The target is a DUF222 domain-containing protein from Mycobacterium, possibly just one domain of it. Its binding site spans helices and a neighboring loop, mixing hydrophobic residues with several arginines.

Target sequence: MSAISEHRTATGVDDDLELLGEQITALRELGQRDDEVSDEQIYDFSIRWGTALAGRLRRLAHYSALGLLDAADEVGFHTLRKELNEVSTLIDRFKLSRPRLATEVSPSRRHLRTA

Starting nanobody sequence: QVQLVETGGGLVQPGGSLRLSCTASGFTLSKPDMRWVRQAPGKGLEWLSGIDLFFGTITYADSVKGRFTISRDNAKNTLYLQMNSLQPDDTAVYFCAAQILGLDSSPSDLSGVDYWGQGTQVTVSS

Backbone model:
Amino acid sequence: MSAISEHRTATGVDDDLELLGEQITALRELGQRDDEVSDEQIYDFSIRWGTALAGRLRRLAHYSALGLLDAADEVGFHTLRKELNEVSTLIDRFKLSRPRLATEVSPSRRHLRTA
Amino acid sequence: QVQLVETGGGLVQPGGSLRLSCTASGFTLSKPDMRWVRQAPGKGLEWLSGIDLFFGTITYADSVKGRFTISRDNAKNTLYLQMNSLQPDDTAVYFCAAQILGLDSSPSDLSGVDYWGQGTQVTVSS
């Protein structure tokens, strides 16, 4: 039962992927029903979202860069990154904390920067 | 354990070209946001270019756009900066930098850089 030390699988990666996936699902649901949701509920969600990115997403990104995720966890992280890109419009609409995405390289963003 | 090493600097005449290389050890260069930054004599740090490896987006500072090209070779774990049409005000120490994850920041914001290379000197002089 101690055979996993050589794979360098970090404890808690599955939990990180699951929680971040749950936040994305909740964001999609928020987008479908935002006229039924109070500003207080949006704010509370935004805090949970920002906390998950700053803690769990950052940790996963660090593990991936250092080669500490096994192959299955790399697939899970890749899927998570794809899902984050797919909800980028919702992230913007609710003004949530965002990982560096396409909006930083938009020509319109660059022109606003220079003005 | 993490190390970024720049090579390829040197003396070049105005109008010339150089290609800088940044080889990574202790991490996979294709995973973080990678950047080129320079520091001219007596000046602060200036961000030049970056690859957002989360989504593969490439960006350039206005001062180098059209003259410099960032690229990478994942098999060699190496980042490149091709510099064309060099002028004396391109004289600087050039650094490779890595940021694991950018949150709510522009690529030009260097406060979140996790790892820096040692730098390589580029001198453009007639």
């Amino acid at each position: 039962m101690s055979a996993i030390s050589e794979h360098r699988t970090a404890t808690g990666v599955d939990d990180d992927l699951e929680l971040l996936g749950e936040q994305i699902t909740a964001l999609r649901e928020l987008g479908q029903r935002d006229d039924e949701v109070s500003d207080e509920q949006i704010y509370d969600f935004s805090i949970r979202w920002g906390t998950a990115l700053a803690g769990r997403l950052r940790r996963l990104a660090h593990y991936s860069a250092l080669g500490l995720l096994d192959a299955a966890d790399e697939v899970g992280f890749h899927t998570l990154r794809k899902e984050l890109n797919e909800v980028s419009t919702l992230i913007d609409r609710f003004k949530l904390s965002r990982p560096r995405l396409a909006t930083e390289v938009s020509p319109s963003r660059r022109h606003l920067r220079t003005a | 354990q993490v190390q970024l090493v720049e090579t390829g600097g040197g003396l070049v005449q105005p109008g010339g070209s150089l290609r800088l290389s940044c080889t990574a050890s202790g991490f996979t260069l294709s995973k973080p946001d990678m950047r080129w930054v320079r520091q001219a004599p007596g000046k602060g740090l200036e961000w030049l270019s970056g690859i957002d490896l989360f989504f593969g987006t490439i960006t350039y500072a206005d001062s180098v756009k059209g003259r410099f090209t960032i690229s990478r070779d994942n098999a060699k774990n190496t980042l490149y900066l091709q510099m064309n049409s060099l002028q004396p005000d391109d004289t600087a120490v050039y650094f490779c930098a890595a940021q694991i994850l950018g949150l709510d920041s522009s690529p030009s914001d260097l406060s979140g850089v996790d790892y820096w290379g040692q730098g390589t000197q580029v001198t453009v002089s007639s």

All structures and outcomes here are computed predictions, and none has been tested experimentally. Residues are numbered sequentially along each chain, not by an antibody scheme. Each step mutates the working design, meaning the best binder so far.

Problem: In the binder's CDR3, Ser105 hydrogen-bonds to target Arg100 through its backbone and side chain. What follows from mutating serine 105 to phenylalanine?

Solution: Predicted binding is reduced, so serine stays. The variant has no reliable placement on the target, perhaps because a bulky ring cannot replace the hydroxyl as a partner for arginine.

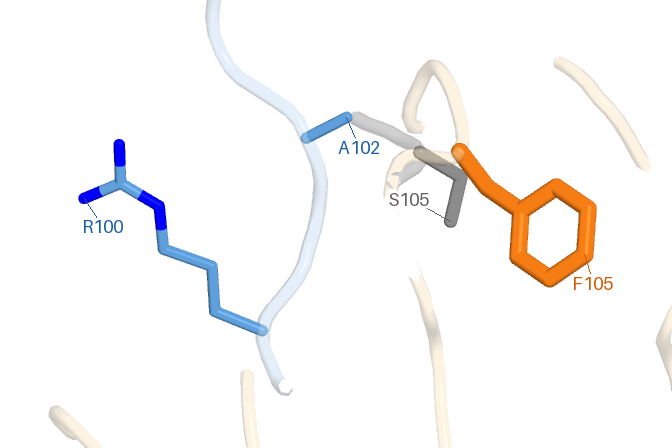
Serine 105 to phenylalanine near target Arg100 and Ala102, with the old side chain gray, the new one orange and target residues blue. In every panel, a dashed line is a polar contact in that particular model; the discussion ignores those that don't recur across predictions.

Problem: Binder Leu103, in CDR3, rests against target Leu53, Ala54 and Pro99. How does mutating leucine 103 to threonine fare?

Solution: The mutation is predicted to weaken binding and is dropped. The binding geometry becomes uncertain. Threonine is probably too short and polar to cover this hydrophobic patch.

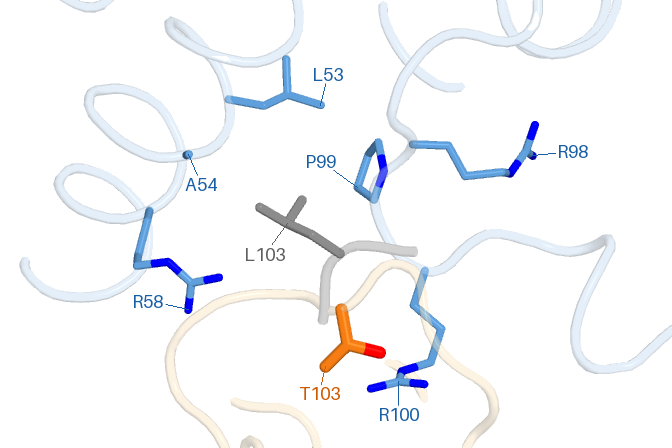
Leucine 103 to threonine, overlaid on the earlier pose, with target Leu53, Ala54 and Pro99.

Problem: Binder Asp52 in CDR2 grazes target Arg100, while Pro107 in CDR3 makes no lasting contact. What happens on mutating aspartate 52 to asparagine and proline 107 to glutamate?

Solution: The calculation disfavors the pair, and neither is kept. No dependable pose emerges. Losing charge near the arginine or loosening the loop could be responsible, but the effects cannot be separated.

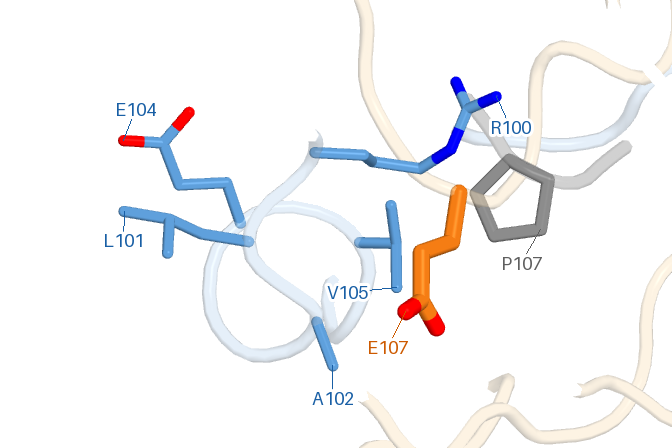
Proline 107 to glutamate, with target Arg100, Leu101 and Glu104.

Problem: Binder Ser108, in CDR3, has no consistent partner on the target. What does mutating serine 108 to glycine do?

Solution: Predicted binding is essentially unchanged, and serine remains. The binder shifts, but glycine finds no partner either, suggesting that this side chain contributes little.

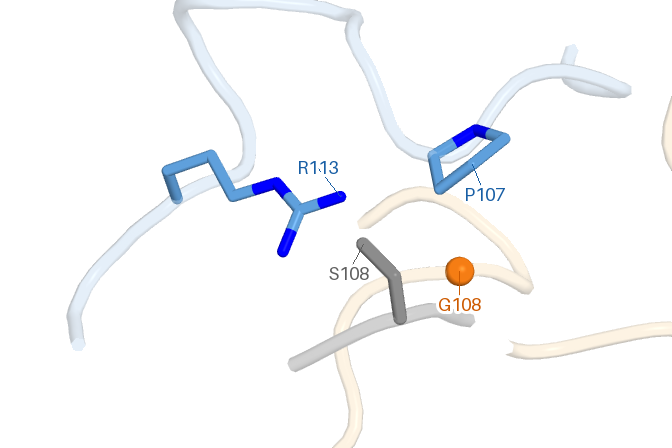
Serine 108 to glycine, with target Pro107 and Arg113.

Problem: Binder Ser105 still hydrogen-bonds to target Arg100. What is the effect of mutating serine 105 to aspartate?

Solution: This variant is predicted to bind better and becomes the working design. Asp105 keeps the backbone hydrogen bond and forms a salt bridge with target Arg100. The pose adjusts, and binder Pro107 also meets that arginine. A small polar side chain seems to suit this position, with negative charge a likely advantage.

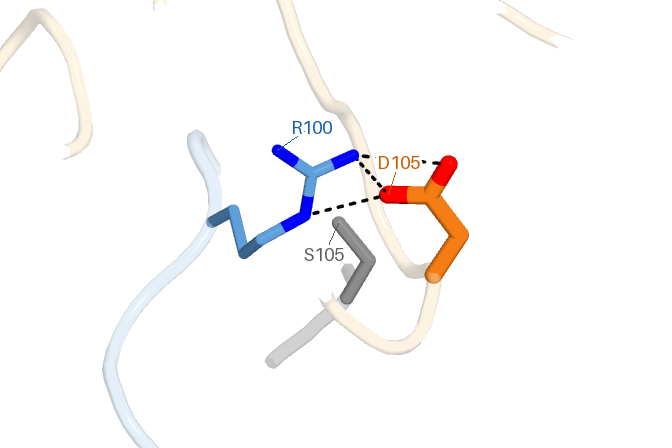
Serine 105 to aspartate, with target Arg100.

Problem: In CDR3, Leu101 lies against target Leu57 and Arg58, its backbone hydrogen-bonding to the latter, and binder Ser106 brushes target Arg100. What comes of mutating leucine 101 to glutamate and serine 106 to phenylalanine?

Solution: Predicted binding is sharply reduced, so both are discarded. The binder cannot be placed with confidence. Pushing a charge against target Leu57 may be costly even with an arginine nearby, although the added ring could also contribute.

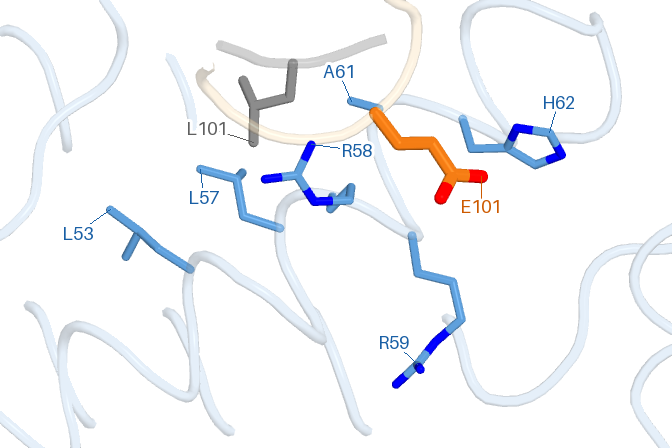
Leucine 101 to glutamate, overlaid on the earlier pose, with target Leu57 and Arg58.

Problem: Lys31 in CDR1 touches target Ser64 and Ala65 and hydrogen-bonds to that serine. It also forms a salt bridge with target Glu74 and sits near the like charge of target Arg81. How does mutating lysine 31 to tyrosine turn out?

Solution: It is predicted to destabilize the complex, and lysine is retained. The resulting pose is uncertain. Giving up the salt bridge plausibly costs more than relieving the repulsion gains.

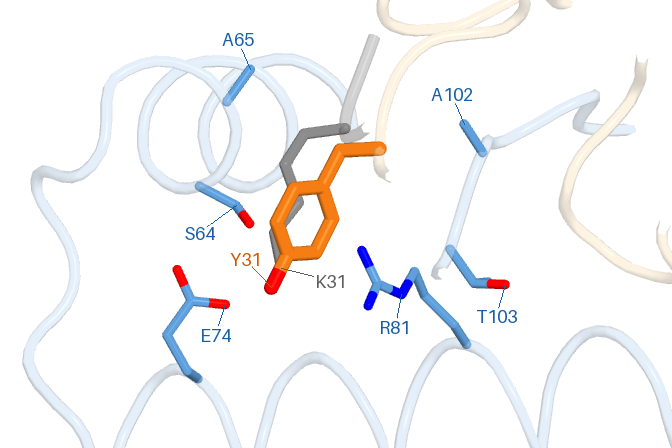
Lysine 31 to tyrosine, with target Ser64, Glu74 and Arg81.

Problem: Pro32 in CDR1 makes only glancing contact with target Ala65. What results from mutating proline 32 to leucine?

Solution: Predicted binding is improved, and leucine joins the working design. Leu32 packs against target Ala65, while target Arg58 gains packing from binder Ile100 and a salt bridge from binder Asp114. The longer side chain may fill a gap and help seat CDR3.

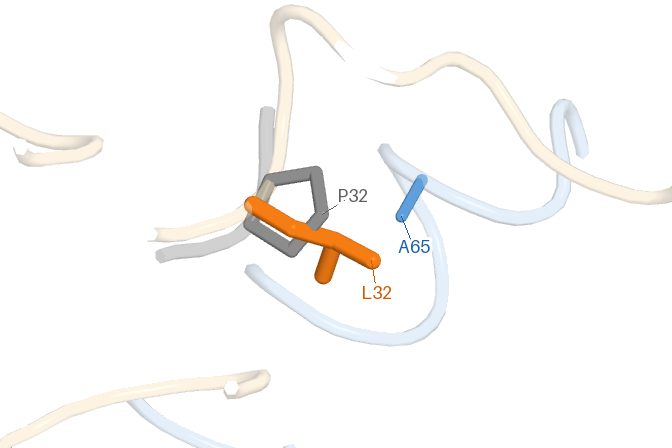
Proline 32 to leucine, with target Ala65.

Problem: Phe54 in CDR2 now sits among target Leu57, Phe77, Arg81, Leu84 and Pro99. What if this step mutates phenylalanine 54 to tryptophan?

Solution: The mutation is favored by the calculation and carried forward. Trp54 contacts target Arg81, Leu84 and Leu101. Its broader ring may fit better between helix and loop, though the contacts alone do not explain the gain.

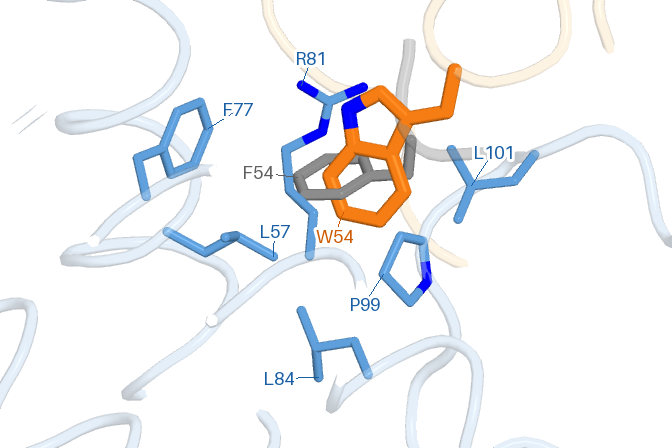
Phenylalanine 54 to tryptophan, with target Phe77, Arg81, Leu84 and Leu101.

Problem: Ile100 in CDR3 nestles against target Arg58, Ala61 and His62. How does the complex respond to mutating isoleucine 100 to threonine?

Solution: The variant is predicted to bind far worse, so isoleucine stays. Thr100 packs only against target His62. Hydrogen bonds also disappear from binder Gln99 and Gly102 to target Arg100, and from binder Tyr115 to target His62. Isoleucine's hydrophobic bulk probably braces much of CDR3.

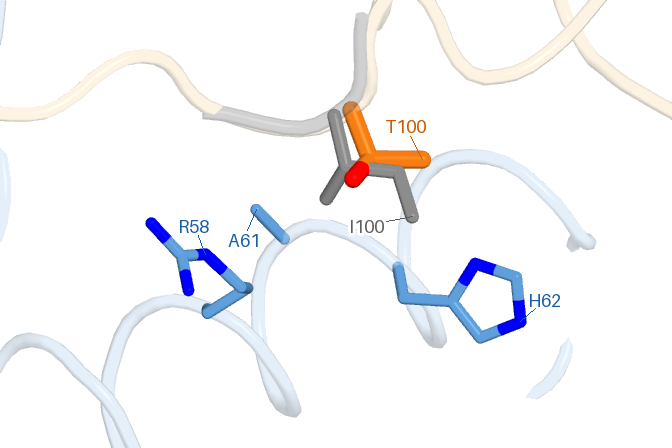
Isoleucine 100 to threonine, with target Arg58, Ala61 and His62.

Problem: Binder Leu53, in CDR2, has no persistent target contact, and Ser106 in CDR3 just reaches target Arg100. What follows from mutating leucine 53 to glutamine and serine 106 to proline?

Solution: Together they are predicted to strengthen binding, and both are kept. Gln53 lightly touches target Ala61 and Leu101, and Pro106 grazes target Arg100. Binder Phe27 gains packing with target Ala65, and binder Lys31 hydrogen-bonds to the backbone of target Ser64. Meanwhile, target Arg100 loses its hydrogen bond to binder Gln99 and its salt bridge to binder Asp105, and binder Leu103 leaves target Ala54. Proline may stiffen CDR3 usefully, but neither mutation can be credited alone.

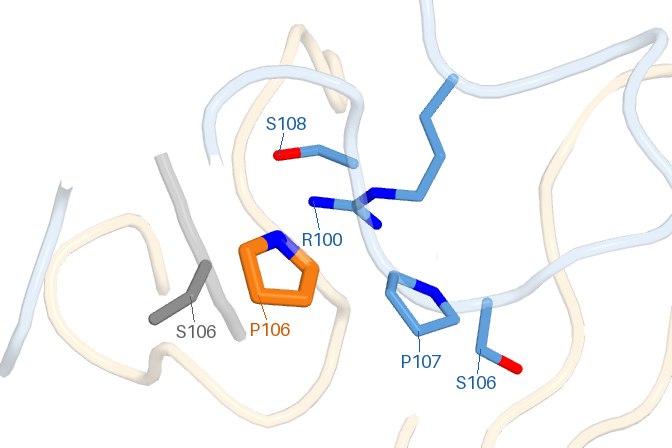
Serine 106 to proline, with target Arg100, Ser106 and Pro107.

Problem: Thr28 in CDR1 shares a backbone hydrogen bond with target Ala65. What does mutating threonine 28 to valine do?

Solution: Predicted binding is reduced, and threonine remains. Val28 keeps the bond and adds packing against target Ala65, but binder Lys31 loses its bond to the backbone of target Ser64. Replacing a hydroxyl with a methyl may nudge CDR1 out of alignment.

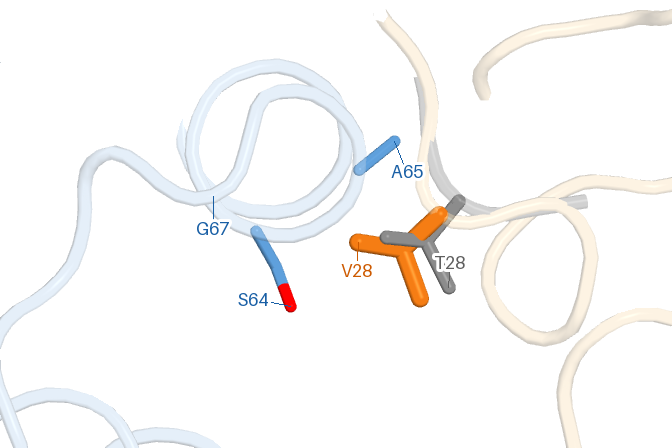
Threonine 28 to valine, with target Ser64, Ala65 and Gly67.

Problem: Thr57 in CDR2 makes no regular contact with the target. How does mutating threonine 57 to phenylalanine fare?

Solution: It is disfavored by the calculation and set aside. Phe57 reaches target Glu104 and Val105. The added contact does not explain the decline, though a nonpolar ring may be a poor neighbor for glutamate.

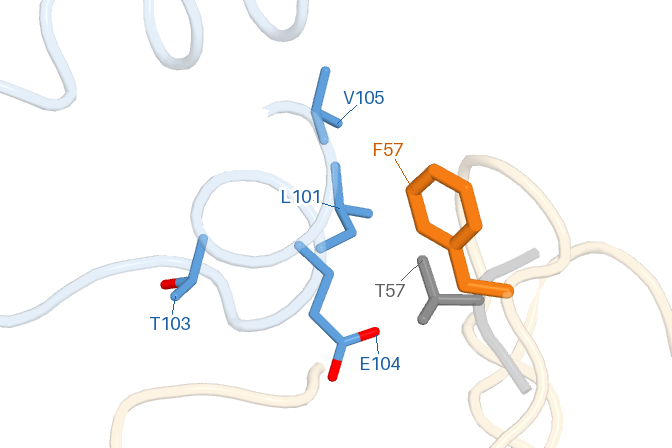
Threonine 57 to phenylalanine, with target Glu104 and Val105.

Problem: Trp54 in CDR2 currently lies against target Phe77, Arg81 and Leu101. What happens on mutating tryptophan 54 to phenylalanine in this background?

Solution: The reversal is predicted to weaken binding greatly, so tryptophan stays. Phe54 contacts target Leu57, Arg81, Leu84 and Pro99. Binder Thr57, Gln99 and Leu103 gain contacts with target Ala102, Arg100 and Ala54, respectively, while binder Lys31 loses its bond to the backbone of target Ser64. Both steps at this position suggest that the larger ring fits better.

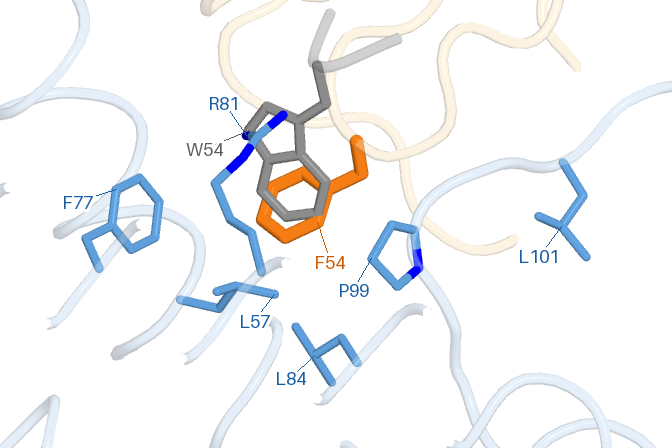
Tryptophan 54 to phenylalanine, with target Leu57, Phe77, Arg81 and Leu101.

Problem: Asp114 in CDR3 forms a salt bridge with target Arg58. What is the effect of mutating aspartate 114 to leucine?

Solution: The mutation is predicted to destabilize the complex severely and is rejected. No trustworthy pose is found. Leucine cannot balance the arginine's charge, so the salt bridge is probably an important anchor.

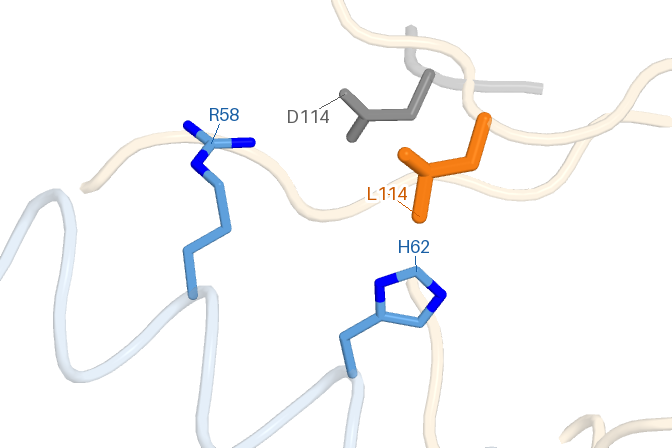
Aspartate 114 to leucine, with target Arg58 and His62.

The best design overall carries proline 32 to leucine, leucine 53 to glutamine, phenylalanine 54 to tryptophan, serine 105 to aspartate and serine 106 to proline. It is predicted to bind far better than the starting nanobody, with a confidently modelled interface.

Final sequence: QVQLVETGGGLVQPGGSLRLSCTASGFTLSKLDMRWVRQAPGKGLEWLSGIDQWFGTITYADSVKGRFTISRDNAKNTLYLQMNSLQPDDTAVYFCAAQILGLDDPPSDLSGVDYWGQGTQVTVSS

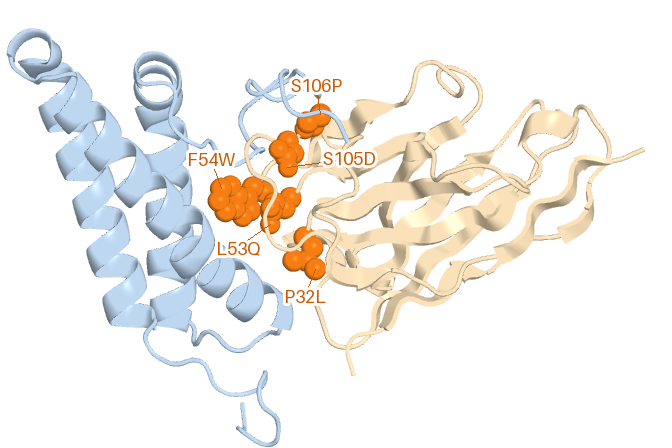
The final complex, with the target pale blue, the binder pale orange and side chains that differ from the start as orange spheres.

Against this target, the predictions favor a hydrophobic core in CDR3: Ile100 against target Arg58, Ala61 and His62, binder Leu101 against target Leu57 and Arg58, and binder Leu103 against target Leu53 and Pro99. They also favor tryptophan at binder position 54, beside target Phe77, Arg81 and Leu101, and leucine at binder position 32, over target Ala65.

Around this core, they favor complementary polar groups. Binder Asp114 pairs with target Arg58, and binder Lys31 with target Glu74. Binder Asp33 and Asp105 meet target Arg100, while the backbones of binder Gly102 and Asp104 hydrogen-bond to the target loop. Binder Gln53 and Pro106 are supported only as a pair.

The calculations argue against making the core polar, removing the charges at binder positions 31 and 114, placing phenylalanine at 57 or 105, or using valine at 28. Extra contact alone does not ensure better predicted binding.